User: The target is a Bacteroidota protein containing an HTH hxlR-type domain, with this sequence: MTAIKESSTIQENKKTVQDCPVMYVMERIGGFWKPIILFNLSTGEKRYSELKKAIPAVTEKMLIQHLKQLEADGLIIRTAKPVVPPHVTYKLSEAGNELAPVIDAMAAWAFHDMERNHNQCAEGNRYITNQNQNAFSQNLKK

The starting minibinder has 66 residues: SEEAFKALVKAAEEKSPESAEELKAIIDENGFSISDSKIRRAVKIVKKAGLSGANAVLMLRPYLLQ

Predicted structure:
Amino acid sequence: MTAIKESSTIQENKKTVQDCPVMYVMERIGGFWKPIILFNLSTGEKRYSELKKAIPAVTEKMLIQHLKQLEADGLIIRTAKPVVPPHVTYKLSEAGNELAPVIDAMAAWAFHDMERNHNQCAEGNRYITNQNQNAFSQNLKK
Amino acid sequence: SEEAFKALVKAAEEKSPESAEELKAIIDENGFSISDSKIRRAVKIVKKAGLSGANAVLMLRPYLLQ
């Protein structure tokens, strides 16, 4: 068992790694739904009901939680107009808008990689996402 | 054009396309062009992920605005 006398050095290295720009981004937009929420806000301000309609598979509890987290991280702005009934909308902040091209690049990369895997999925990559199911079952190779 | 892309997304939100043919029609009517294979893949992805058809348009933004 290695009791590392460098535990403070390891903690400093962990802190430096936790300041990693890629990890920083993933802490804020990691997961299935946060990038999708940002995508849907990239074309303009939306009400909660519009976001829920765009993402039927997300539960109301998860959508509310994610919106609160995105707001706390400064990526979206929640506006509650002083009217009855309350009118609440969400839009990208300046920082959130700067993430939109990043998510676009992720989508472009994924489409390219999916085409590569689709052509190469003849050997049955069992855990490819459902969008690659046909390539998996066809056993085709390029 | 960004404004045309926003109009396309709005149209897809209103029409709720569920097939590649429906989505292609919306894309064509709004003055955009993209390969049928990308449309089919995007529709398959959003259906399996439980997303509205408008998300297929968002996912294709890099190609539609090229």

How does it sit?

Expert: All structures and outcomes here are computed predictions, not measurements. Binder helices 3 and 4 surround target Phe111 and reach Asp104, Ala108, Met114 and Glu115. The loop between them hydrogen-bonds to the backbone of target Ala54 and Ala57, while binder helix 1 lies against target Thr43 and Lys46.

User: The first round is Arg61Ser. What does it do?

Expert: Binder Arg61, in helix 4, forms a salt bridge with target Asp104 and a hydrogen bond with target Ser42. The substitution is predicted to destabilize the complex, so the parent sequence stays. Serine hydrogen-bonds to Asp104, but probably cannot replace the charge pairing. Binder Tyr63 also loses its hydrogen bond to target Ala108.

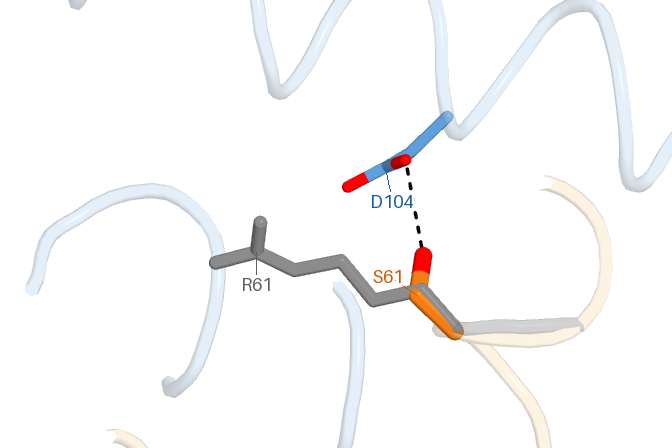
Arg61Ser by target Asp104, with the old binder laid onto the new pose, the old side chain gray, the new one orange and target residues blue. Each close-up shows one of several predicted models, with close polar atoms joined by dashes; only those that persist from model to model count as bonds in the text.

User: What about Ser37Glu?

Expert: Binder Ser37, in helix 3, has no lasting contact with the target. Predicted stability is essentially unchanged, and the substitution is not kept. Glutamate finds no partner either. Elsewhere, binder Arg41 trades target Met114 and His118 for a salt bridge with Glu115, and binder Arg61 lets go of target Ser42.

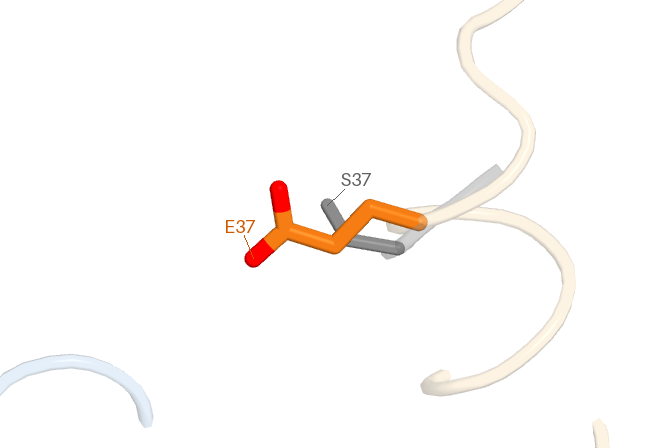
Ser37Glu, with no target residue near enough to draw.

User: And Arg61Met?

Expert: This replaces the arginine touching target Asp104 and Ser42 with a long, neutral side chain. It is predicted to destabilize the complex and is dropped. The binder cannot be placed reliably, so its contacts are unknown, but length without charge seems insufficient.

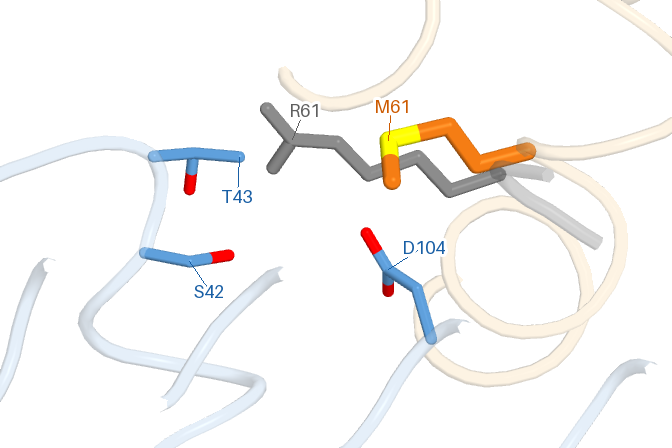
Arg61Met with target Ser42, Thr43 and Asp104.

User: What happens with Glu13Lys?

Expert: Binder Glu13, in helix 1, makes a salt bridge with target Lys46. Reversing its charge is predicted to destabilize the complex, so glutamate stays. The resulting arrangement is uncertain; plausibly an attraction becomes repulsion between lysines.

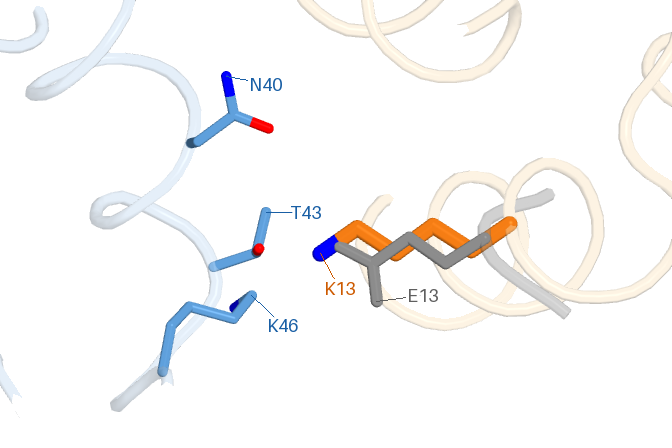
Arg61's distant neighbor in sequence, Glu13Lys, with target Asn40, Thr43 and Lys46.

User: How does Arg61Lys fare?

Expert: Again the arginine's partners are target Asp104 and Ser42. The prediction shows no real change in stability, and the parent sequence stands. Lysine keeps the Asp104 salt bridge, though the Ser42 bond goes, as does the bridge from binder Lys38 to target Glu115. Positive charge looks like the main requirement at 61.

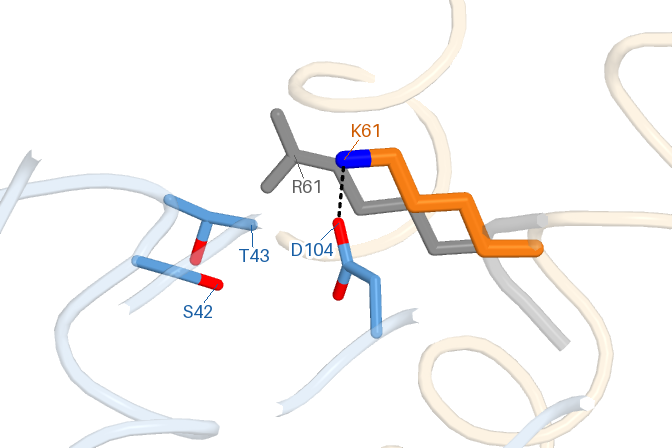
Arg61Lys with target Ser42, Thr43 and Asp104.

User: What does Arg41Met do?

Expert: Binder Arg41, in helix 3, rests against target Phe111, Met114 and His118. Methionine is predicted to stabilize the complex, and this variant becomes the parent sequence. Met41 contacts target Phe111, Met114 and Glu115. The arginine had no salt bridge in the starting design, so a flexible nonpolar chain probably covers this greasy patch without the cost of pulling a charge away from water.

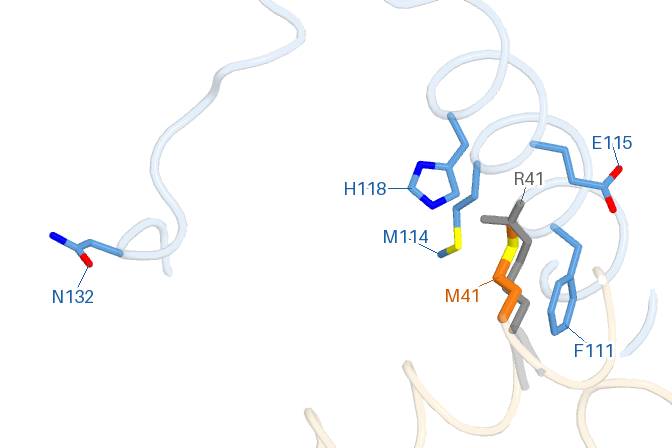
Arg41Met with target Phe111, Met114, Glu115, His118 and Asn132.

User: And Tyr63Phe?

Expert: Binder Tyr63, in helix 4, lies against target Ala108 and Phe111 and hydrogen-bonds to the Ala108 backbone. Removing the hydroxyl is predicted to stabilize the complex, so Phe63 joins Met41 in the parent sequence. The ring loses the hydrogen bond, keeps both neighbors and adds target His112, while binder Ala49 now meets target Phe32. A plain ring may settle into this site better, outweighing the lost bond.

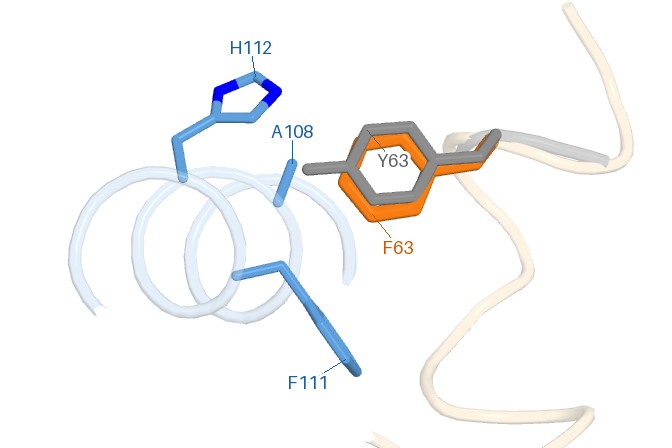
Tyr63Phe with target Ala108, Phe111 and His112.

User: What about Phe63Trp?

Expert: Binder Phe63 sits against target Ala108, Phe111 and His112. Tryptophan is predicted to destabilize the complex sharply and is rejected. It touches the same residues, so the contacts do not explain the loss. The larger ring may simply fit poorly.

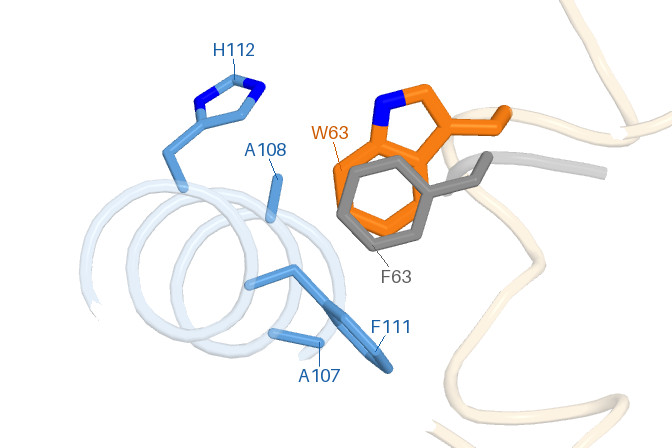
Phe63Trp with target Ala107, Ala108, Phe111 and His112.

User: How does Ser37Glu behave in this parent sequence?

Expert: Binder Ser37 now grazes target Glu115. Stability is predicted to stay about level, and serine remains. The glutamate lands near the like charge of Glu115, perhaps tolerated because water can reach this edge of the interface.

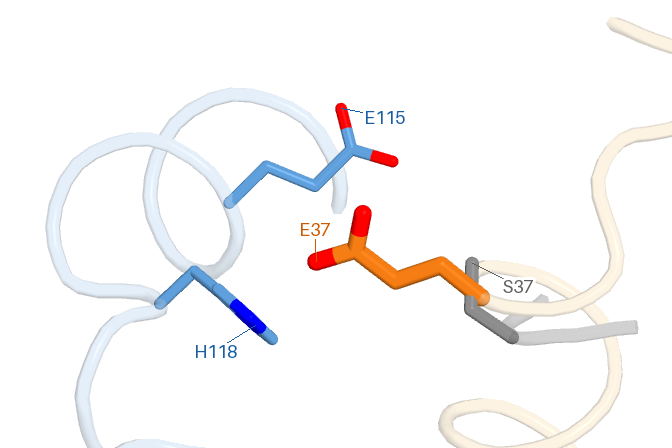
Ser37Glu with target Glu115 and His118.

User: And Ser16Asp?

Expert: Binder Ser16 is in a loop, without a persistent target partner. The substitution makes no appreciable difference to predicted stability and is not carried forward. Aspartate also stays clear of the target, which likely explains the indifference.

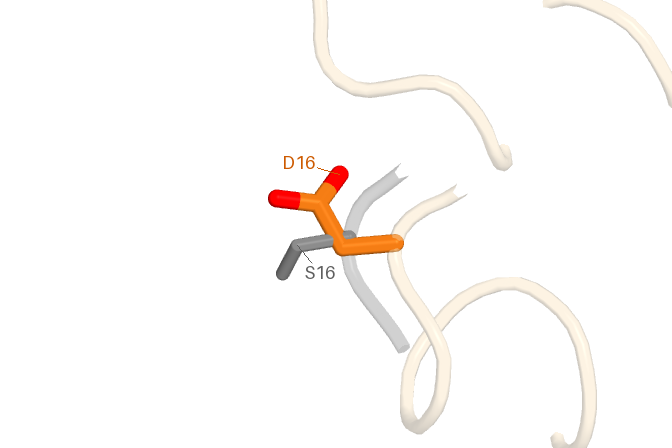
Ser16Asp, with no target residue within drawing range.

User: What does Phe63Glu do?

Expert: It replaces the binder ring lying against target Ala108, Phe111 and His112 with an acid. The complex is predicted to be destabilized, so Phe63 stays. Glutamate keeps no stable hold on the target, suggesting that this site rewards nonpolar coverage.

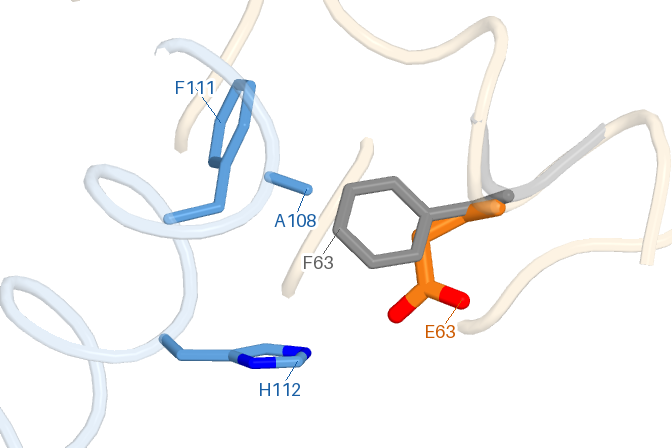
Phe63Glu with target Ala108, Phe111 and His112.

User: What about Leu60Phe?

Expert: Binder Leu60, in helix 4, touches target Phe111. The substitution is predicted to destabilize the complex and is discarded. Phenylalanine still meets Phe111, and binder Lys38 gains contact with target Phe111 and Glu115. However, binder Ile45 loses Phe111, and binder Met59 loses a contact it has acquired with target Phe39. The extra bulk probably disturbs the surrounding fit.

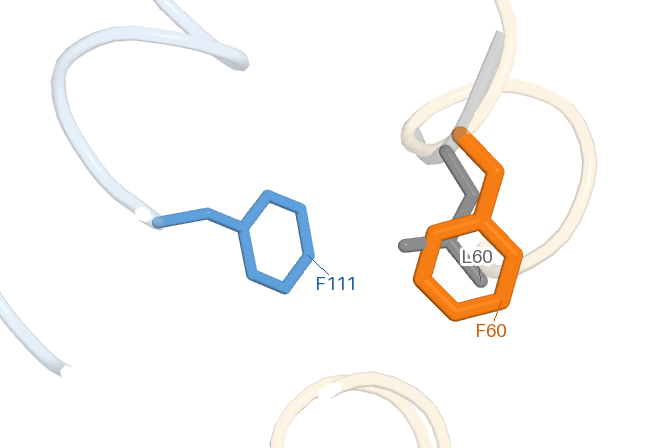
Leu60Phe with target Phe111.

User: And Ile45Phe?

Expert: Binder Ile45, in helix 3, leans on target Phe111 and Met114. The prediction is neutral, so isoleucine is retained. Phenylalanine keeps both partners, although binder Met59 slips off target Phe39. This position seems to have room for either hydrophobic side chain.

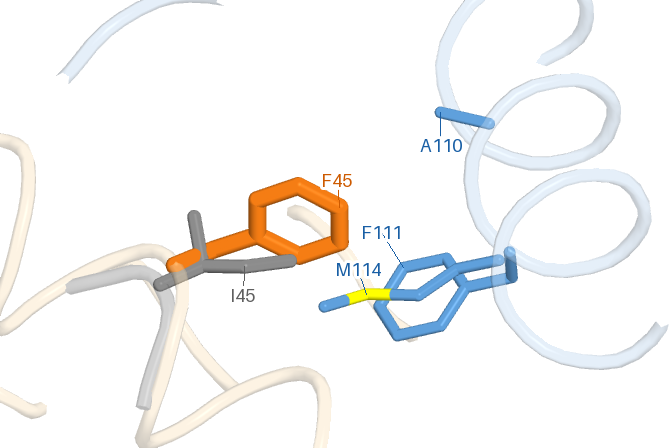
Ile45Phe with target Ala110, Phe111 and Met114.

User: What does Arg61Ser do alongside Met41 and Phe63?

Expert: Here binder Arg61 lies against target Asp104 and forms the salt bridge, without the Ser42 bond. Serine is again predicted to destabilize the complex, and arginine stays. Only a hydrogen bond to Asp104 remains, which suggests that the improved packing elsewhere does not make the charge dispensable.

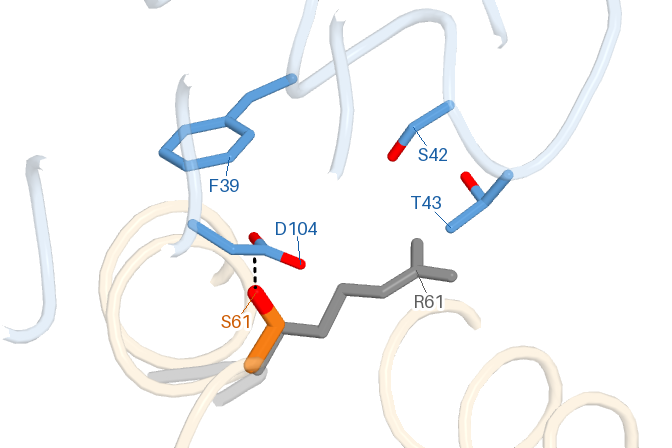
Arg61Ser with target Phe39, Ser42, Thr43 and Asp104.

User: How about Ala49Ser?

Expert: Binder Ala49, in helix 3, contacts target Phe32. Predicted stability hardly moves, and the parent sequence is unchanged. Serine only brushes target Trp33 and Ala57, and binder Met59 loses target Phe39. The Phe32 contact apparently contributes little.

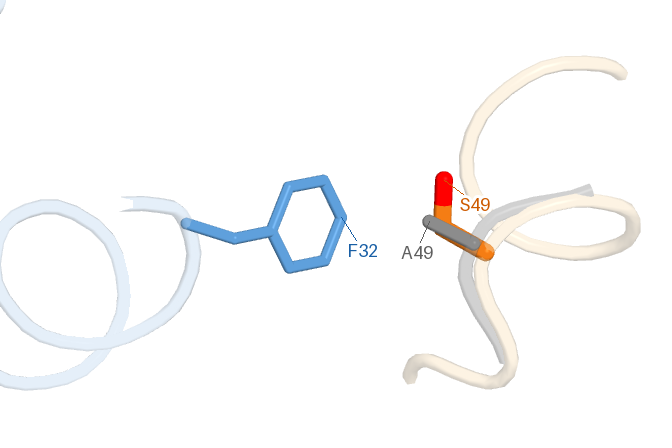
Ala49Ser with target Phe32.

User: What happens with Asn55Met?

Expert: Binder Asn55, in helix 4, hydrogen-bonds to target Asn40 and the backbone of target Ala54. Methionine is predicted to destabilize the complex severely and is not adopted. It lies against target Ile36 and Phe39 instead, while binder Met59 loses Phe39. The new nonpolar contacts probably cannot make up for leaving those polar groups without their partner.

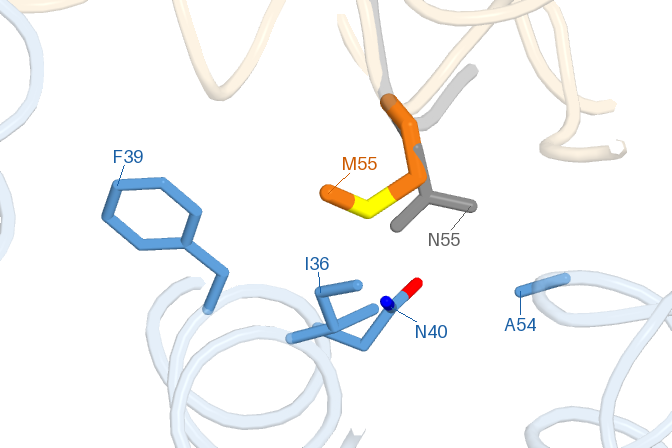
Asn55Met with target Ile36, Phe39, Asn40 and Ala54.

User: And Arg61Leu?

Expert: Binder Arg61 is paired with target Asp104. Leucine is predicted to destabilize the complex greatly, so arginine remains. No dependable binding arrangement emerges. As with methionine, a nonpolar side chain likely leaves the aspartate's charge unanswered.

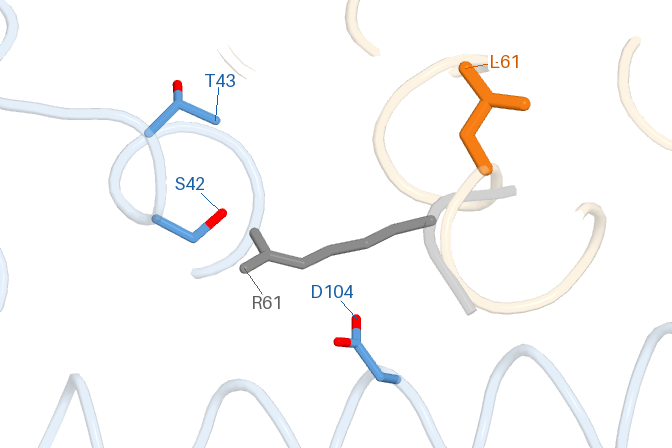
Arg61Leu laid onto the earlier design's pose, with target Ser42, Thr43 and Asp104.

User: Which design comes out best overall?

Expert: The one carrying Arg41Met + Tyr63Phe, which together are predicted to stabilize the complex greatly relative to the start. Its interface is modelled with confidence, and its sequence is: SEEAFKALVKAAEEKSPESAEELKAIIDENGFSISDSKIRMAVKIVKKAGLSGANAVLMLRPFLLQ

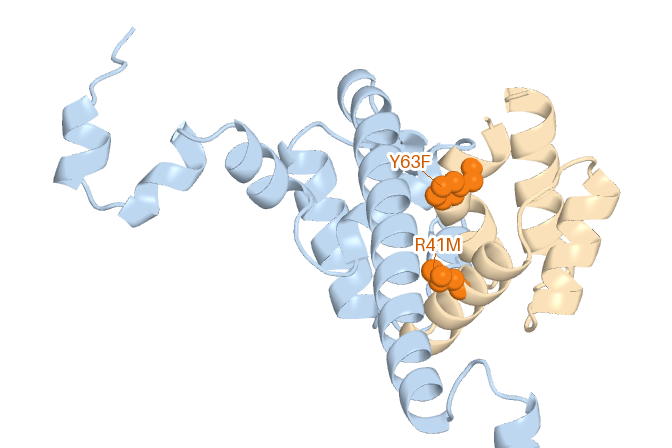
The final complex, with the target pale blue, the binder pale orange and the side chains changed by Arg41Met + Tyr63Phe as orange spheres.

User: What does this target want from a binder?

Expert: The predictions favor a well-fitted hydrophobic surface around target Phe111: methionine at binder position 41, isoleucine or phenylalanine at 45, leucine at 60 and phenylalanine at 63. They also favor specific polar partners: arginine or lysine at binder 61 for target Asp104, glutamate at 13 for target Lys46, and asparagine at 55 for target Asn40 and the Ala54 backbone. Binder positions 16, 37 and 49 tolerate the substitutions tried, without gain.

The changes they disfavor are neutralizing binder position 61, reversing the charge at 13, trading the hydrogen bonds at 55 for nonpolar contact, putting an acid at 63, and placing larger rings at 60 or 63.